The binder, an antibody Fv, covers a patch of cytochrome c from Alphaproteobacteria where histidines, aromatic side chains and arginines lie across helices and their connecting loops. Every structure and binding outcome described here comes from computation rather than experiment.

Target sequence: MVGIALGAAALAGGWIWLRAKSSGIDYTDSAQVAQGKALYLTHCASCHGEQLQGEPDWQTRKPTGELPAPPHDSSGHTWHHPEQQLFAIIKHGMARFAPPGYKTAMPSFVGVMTDAEIRSVLAYIESTWPPEIHQRRAALDKR

Starting heavy (HC) and light (LC) variable domains: VH: EVQLVESGGGLVQPGGSLRLSCAASEITFDIFGMRWVRQAPGKGLEWVSDIDYGGDTYYADSVKGRFSISRDNSKNTMYLQMSDLRAEDTAVYYCAREPFVGFGGMDVWGQGTTVTVSS VL: DIQMTQSPASLSASVGDRVTISCQASQDIYNDLNWYQHKPGRAPKLLIFDAAILQTGVPSRFSGSGSGTHFTLTISSLQPEDIATYYCLQDFDPPVTFGGGTKVEIK

Computed backbone of the complex, before any changes:
Amino acid sequence: MVGIALGAAALAGGWIWLRAKSSGIDYTDSAQVAQGKALYLTHCASCHGEQLQGEPDWQTRKPTGELPAPPHDSSGHTWHHPEQQLFAIIKHGMARFAPPGYKTAMPSFVGVMTDAEIRSVLAYIESTWPPEIHQRRAALDKR
Amino acid sequence: EVQLVESGGGLVQPGGSLRLSCAASEITFDIFGMRWVRQAPGKGLEWVSDIDYGGDTYYADSVKGRFSISRDNSKNTMYLQMSDLRAEDTAVYYCAREPFVGFGGMDVWGQGTTVTVSS
Amino acid sequence: DIQMTQSPASLSASVGDRVTISCQASQDIYNDLNWYQHKPGRAPKLLIFDAAILQTGVPSRFSGSGSGTHFTLTISSLQPEDIATYYCLQDFDPPVTFGGGTKVEIK
């Protein structure tokens, strides 16, 4: 029984690790996470907060029509979305993917961060999420 | 502007089959999931099936084994193949786009197609 | 499966009244709760996503609140065009589940 339990845990852990390796985003890689934290503080924190808390009243549109910067922790909605979508939003900006007329202050980071740097930012953000969010996201990515 | 148009509804006998289509006017169809939601006469909305951007499929227990969702990204079209139809499958069937970051929820819906299962 | 209990099943109110609709989840769904308006013969319409974010084009008299297991949709001043059935939906964990709906009518 112990061998079966260890084998099941290893398979689940291996599957999560293989998915992280295939995307190039690994929230358990301390070096990638450390790089991501530095990049987050440089490029993201001025809007999303040094503690990933977002702007005040982030769920209420500004008079100019855009939403404030959402939290990137579990109180926000970043974790609702697949990694591929999050990467594309950071790289290309929100407007590419939004309906016509959608207003956003989130810029494109093409030419500002490399693909590897964007992946490191995502690894850092993901490293702050509780285990049940990771479990939900594993089901989303599997879907 | 994104639009979804369902087709393929109609009258069918119990035990019969029907295929619904949902055509999208969205160039980025392949990065969204798609859903079927139905409403039986006098009832609320009920989730039927999902297909995600990677092609993985999910079904409500009430239709599992009888319905098959699929997508053809080259045609911007989602399908629902319905088999072994029952009276309780009578409903308006809506297709909807799965939410994207910052837009949440099913933000685009079709107008629906009616399926009637009756002898 | 996550059960969504919506109340009341129906209500009747006067134009200008404040209307509140409740939705209870059987487990923590964080903020992964959306509200839909459905008028007969029309496509359903997204009103509120992620518990509290108003969808573009939806009148500001609509608002959402809550997190975890308890959520509310509020219409601050009911208008004749708000006659509809309102549904909550959780999208936290499959299967996706709707509440039973709340039919809103004008007295």

Numbering runs sequentially along each chain, not by an antibody scheme. Binder residues carry HC or LC, and unprefixed residues belong to the target. At the start, CDR-H3 lies across H81, I89, M94 and F97, while HC D50 and HC E98 pair with the terminal R143. The light chain covers H77, W79, H80 and R136 and reaches the loop from W58 to R61. Each variant is compared with its parent, the best design up to that point.

With LC D50V, in CDR-L2, predicted binding is unchanged. The aspartate hydrogen-bonds to H77 and H80. Valine gives up those bonds but keeps the backbone bond to Q59 and rests against W58 and H77, so nonpolar contact may offset the polar loss. The parent stays.

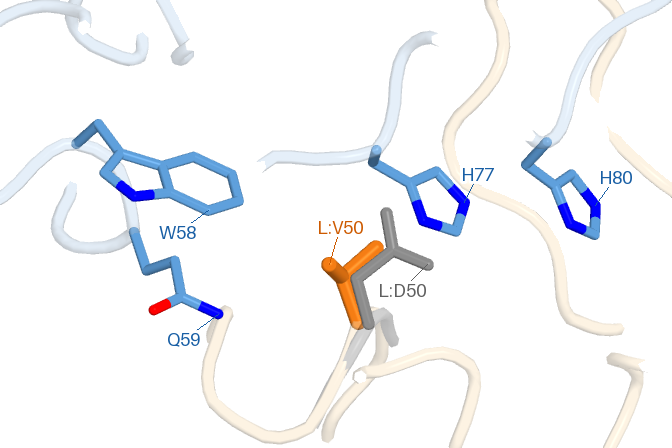
LC D50V beside target W58, Q59, H77 and H80, with the old side chain gray, the new one orange and target residues blue. Here and below, any dashes link polar atoms that lie close in one sampled model; the discussion ignores those that don't recur across predictions.

HC P99G, in CDR-H3, is expected to help and becomes the parent. Proline and glycine both only graze H81, so contacts do not explain the gain. Glycine may let the loop adopt a backbone shape that the proline ring forbids.

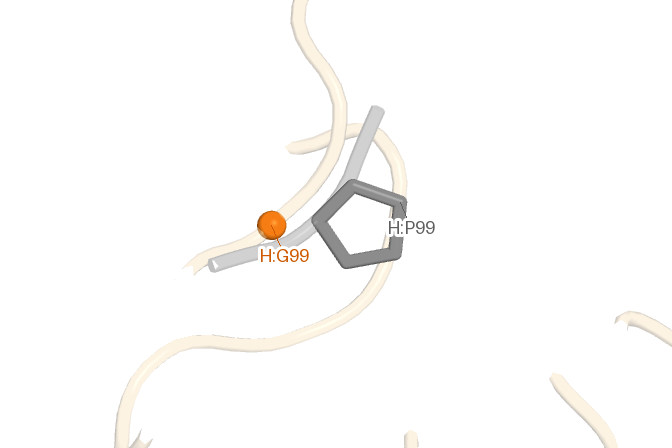
HC P99G, with no target residue near enough to be drawn.

HC G102P + LC A52S is a poorer predicted binder and is dropped. In CDR-H3, proline touches M94 but loses the glycine's backbone hydrogen bond to Y102. In CDR-L2, serine turns a glancing contact with Q59 into a hydrogen bond. LC Y30 also lets go of E132 and I133. The lost backbone bond is a plausible cost, but this variant cannot separate the mutations.

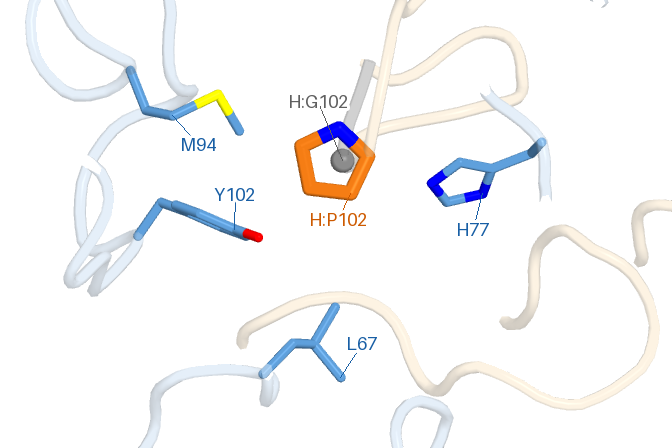
HC G102P with target L67, H77, M94 and Y102.

Predicted binding is improved by HC Y53P + HC V101P, and both are carried forward. In CDR-H2, proline surrenders the tyrosine's hydrogen bond to Q84 and its contact with P82. In CDR-H3, the new proline stays against H81 and exchanges M94 for Q85 and I89, while HC T28 gains contact with F97. Stiffer loops may sit better on this helix, though neither mutation can be credited alone.

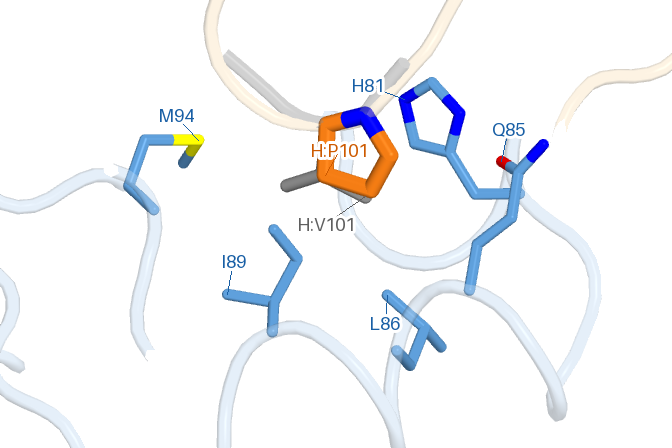
HC V101P with target H81, Q85, L86, I89 and M94.

LC D32M, in CDR-L1, is predicted to be beneficial and joins the parent. The aspartate's starting salt bridge to R136 is already absent in the parent, leaving it against H80 alone. Methionine spans W79, H80 and R136. Its flexible, nonpolar chain probably suits these rings and the arginine's stem better than a short, unpaired acid does.

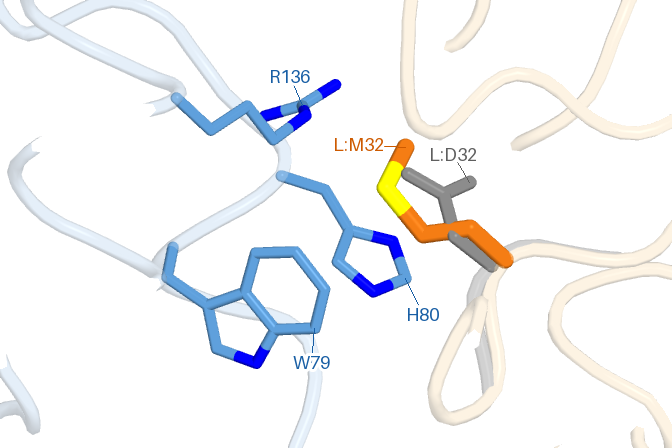
LC D32M with target W79, H80 and R136.

HC P101L + LC P94D is expected to hurt badly and is set aside. Leucine keeps H81 and I89 but shifts from Q85 toward H77 and T78. In CDR-L3, the aspartate finds no lasting partner where proline lay against L140 and R143. Both loops lose a backbone constraint, and either change could be responsible.

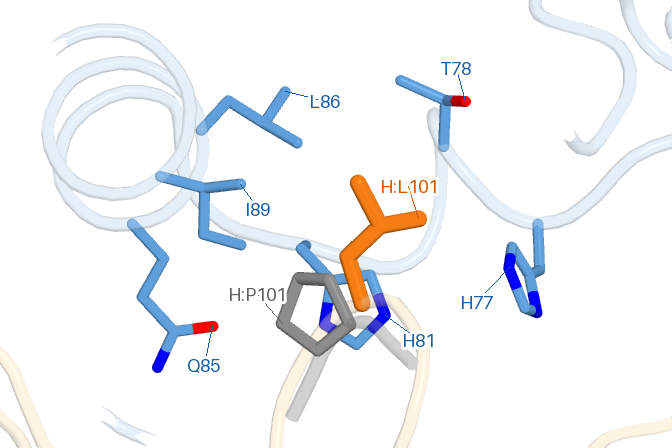
HC P101L with target H77, T78, H81, Q85, L86 and I89.

HC F103N, in CDR-H3, scores below the parent in the prediction and is not kept. Phenylalanine fills a largely nonpolar patch of M94, F97, A98, P99 and Y102, whereas asparagine only brushes Y102. HC F100 takes over M94 and A98 but leaves Q85, apparently an incomplete repair.

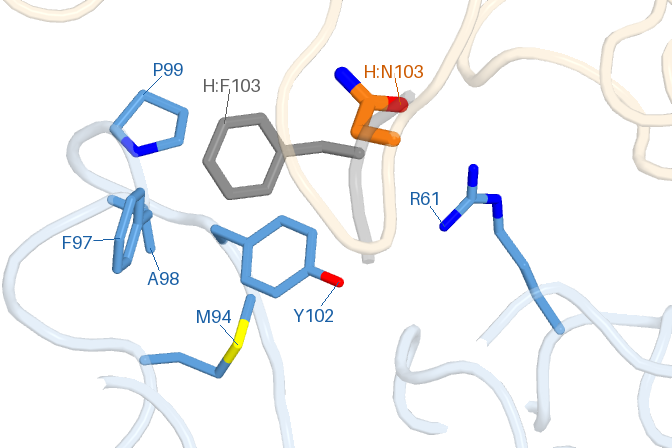
HC F103N with target R61, M94, F97, A98, P99 and Y102.

HC G102V is predicted to be deleterious, so glycine stays. Like proline at this position, valine touches M94 and loses the backbone hydrogen bond to Y102. With no second mutation involved, this suggests that the loop needs glycine's small size or backbone freedom here.

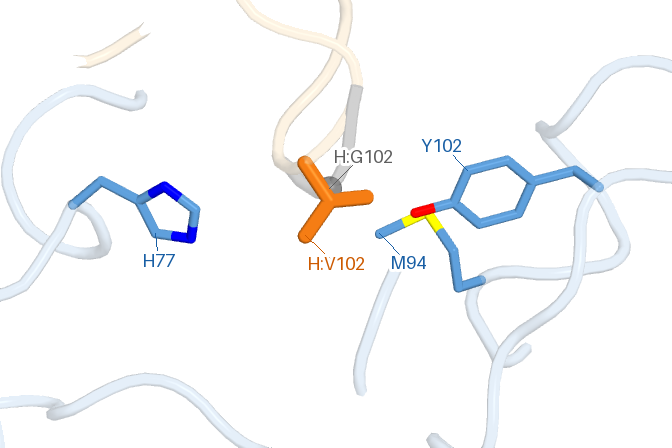
HC G102V with target H77, M94 and Y102.

With LC D50L, predicted binding is reduced, and the aspartate is retained. Leucine keeps the backbone bond to Q59 and touches H77, but forms no hydrogen bonds to the histidines. Valine lost those too without a predicted penalty, albeit in an earlier parent. The difference may be that leucine misses W58 and unsettles CDR-L1, where LC N31 loses its bonds to G76 and H80 and LC Y30 leaves W79.

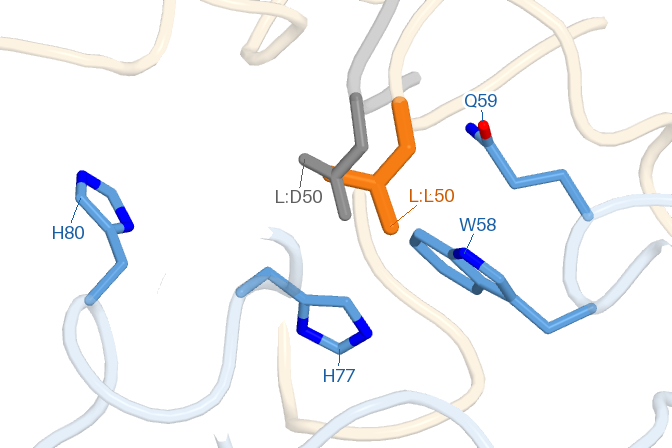
LC D50L with target W58, Q59, H77 and H80.

HC D52R + HC F103N is a better predicted binder and becomes the parent. In CDR-H2, the aspartate has no persistent contact, whereas arginine lies along L140 and forms a salt bridge with D141. Asparagine again gives up most of the phenylalanine's patch, keeping Y102. Because HC F103N alone was unfavorable in the same parent, the gain probably comes from the arginine, which has both the reach and the charge for D141.

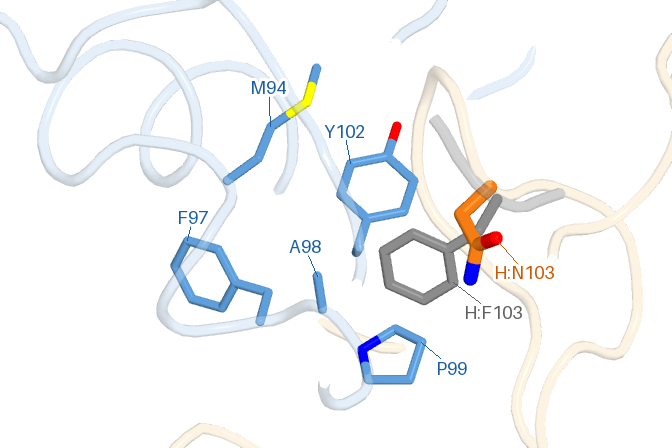
HC F103N with target M94, F97, A98, P99 and Y102.

On its own, HC P101L scores far below the parent in the prediction and is discarded. Proline nestles against H81, L86 and I89, while leucine moves to M94 and Y102. Neighboring CDR-H3 residues rearrange, and HC R52 loses L140. Leucine lands differently in its two variants, yet both fare badly, suggesting that the compact proline holds the loop in register.

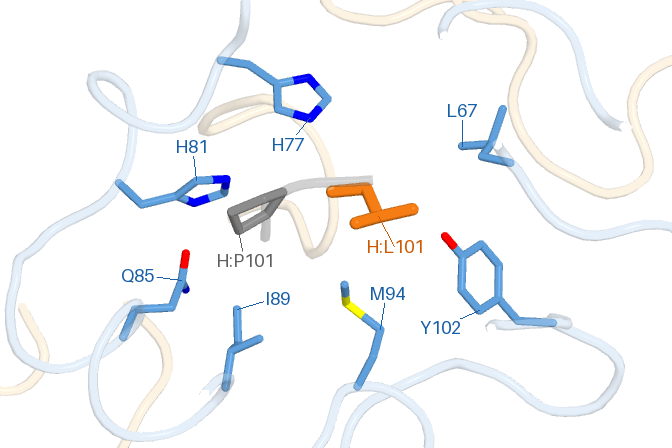
HC P101L with target L67, H77, H81, Q85, I89, M94 and Y102.

HC R52H + LC F92W is expected to hurt and is not adopted. Histidine stays against L140 and hydrogen-bonds to its backbone, but the salt bridge to D141 disappears, and HC D56 releases K142. In CDR-L3, tryptophan merely repeats the phenylalanine's contacts with W79 and R136. The missing charge pair is a likely cost, although the larger ring may contribute.

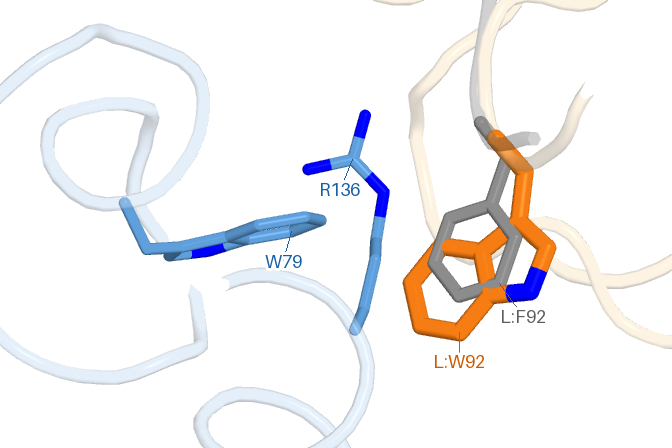
LC F92W with target W79 and R136.

Predicted binding is sharply reduced by HC F100W + HC G102K, and the parent stands. Tryptophan keeps I89, M94 and A98 but trades Q85 and Y102 for F97 and P99. Lysine loses the glycine's backbone bonds to H77 and Y102, bonding to H81 and touching P82 instead. The combined bulk seems to displace the loop, and CDR-H1 loses contacts as well.

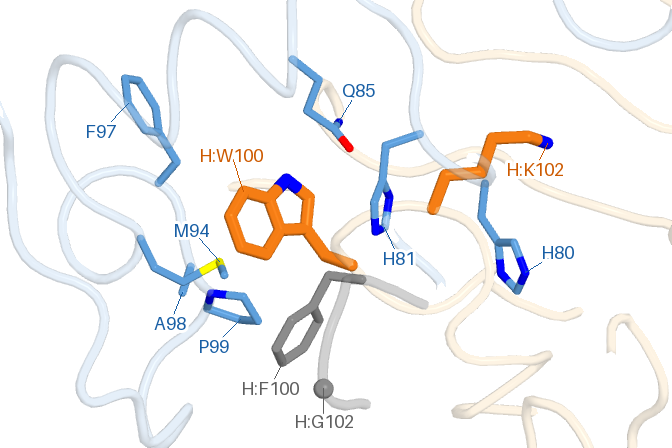
HC F100W + HC G102K with target H80, H81, Q85, M94, F97, A98 and P99, the old binder overlaid on the new pose.

HC G102F is predicted to be strongly deleterious and is rejected. The ring reaches P70, H72, H77, T78 and M94, but the backbone bonds to H77 and Y102 give way to one with H81, and CDR-H2 loses contact with P82 and K142. Broad new contact apparently cannot make up for disturbing the backbone, which fits every substitution tried here.

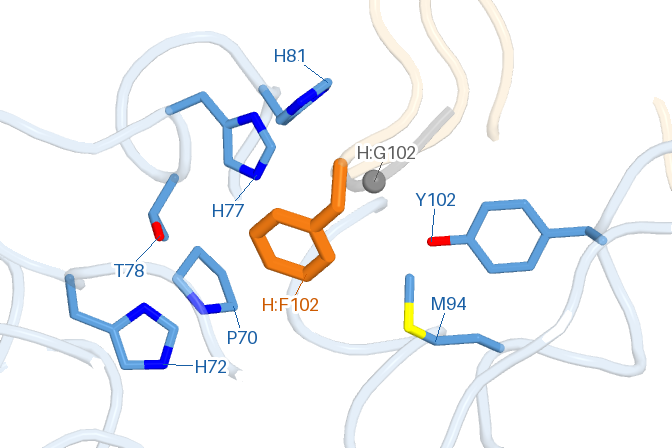
HC G102F with target P70, H72, H77, T78, H81, M94 and Y102.

HC Y58E + LC D91A is a much poorer predicted binder, so neither is kept. In CDR-H2, glutamate gains a salt bridge to R143 but abandons the tyrosine's contact with L140 and its hydrogen bonds to the A139 and L140 backbone. In CDR-L3, alanine loses the backbone bond to R136. HC R52 also parts from L140 and D141, so the pair appears to loosen the hold on the target's C-terminal end.

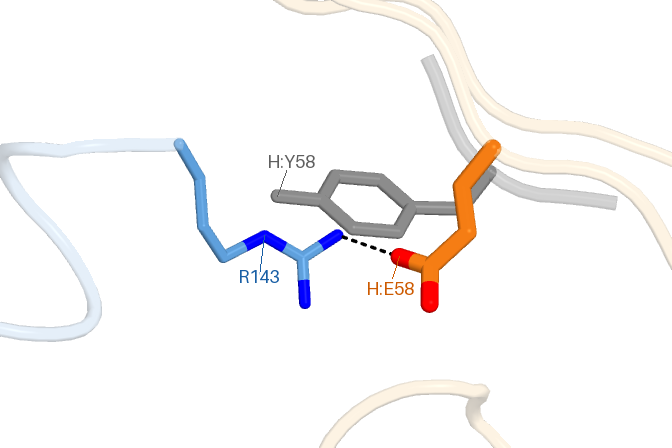
HC Y58E with target R143, the old binder overlaid on the new pose.

HC T28K + LC N31F is expected to hurt considerably, leaving the parent in place. In CDR-H1, lysine makes no stable contact where threonine met F97. In CDR-L1, phenylalanine settles against W58 and H77 but cannot supply the asparagine's hydrogen bonds to H80 and the G76 backbone. Either loss could matter, as could the accompanying shifts in CDR-H2.

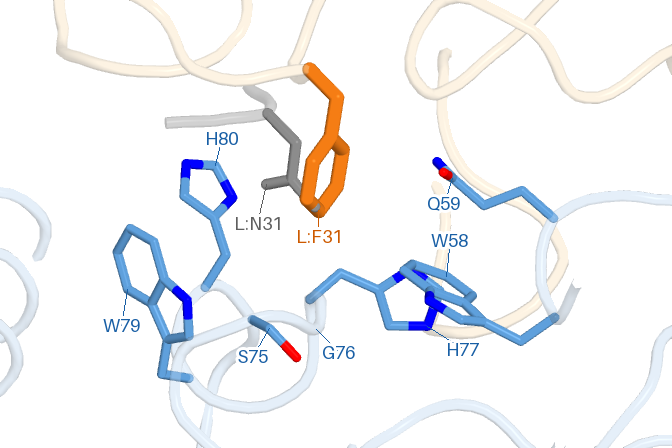
LC N31F with target W58, Q59, S75, G76, H77, W79 and H80.

The best design overall carries HC D52R + HC Y53P + HC P99G + HC V101P + HC F103N + LC D32M. It is a far better predicted binder than the starting Fv, and its interface is modelled with confidence.

Final sequences: VH: EVQLVESGGGLVQPGGSLRLSCAASEITFDIFGMRWVRQAPGKGLEWVSDIRPGGDTYYADSVKGRFSISRDNSKNTMYLQMSDLRAEDTAVYYCAREGFPGNGGMDVWGQGTTVTVSS VL: DIQMTQSPASLSASVGDRVTISCQASQDIYNMLNWYQHKPGRAPKLLIFDAAILQTGVPSRFSGSGSGTHFTLTISSLQPEDIATYYCLQDFDPPVTFGGGTKVEIK

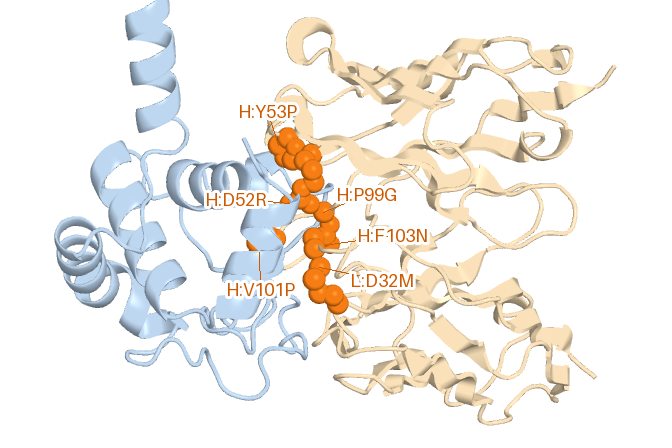
The final complex, with the target pale blue, the binder pale orange and side chains that differ from the start as orange spheres.

Against this target, the predictions favor a CDR-H3 that fits closely through its backbone: glycine at HC 99, bonding to H81 and Q85, proline at HC 101 against H81, L86 and I89, and glycine at HC 102, bonding to H77 and Y102. HC F100 covers the nonpolar surface around M94. Asparagine at HC 103 is supported only alongside HC R52, and phenylalanine there is otherwise preferred.

At the target's C-terminal end, they favor a long positive side chain at HC 52 for D141, with HC Y58 beside L140. Around W79, H80 and R136, methionine is preferred to aspartate at LC 32, flanked by aromatic LC Y30 and LC F92. The best design also keeps hydrogen bonds from LC N31 and LC D50 to the histidines, although valine is tolerated at LC 50 in an early parent.

The predictions argue against any side chain tried at HC 102, leucine at HC 101 or LC 50, and combinations that gain ring contacts or a salt bridge at the expense of established hydrogen bonds to the target's backbone.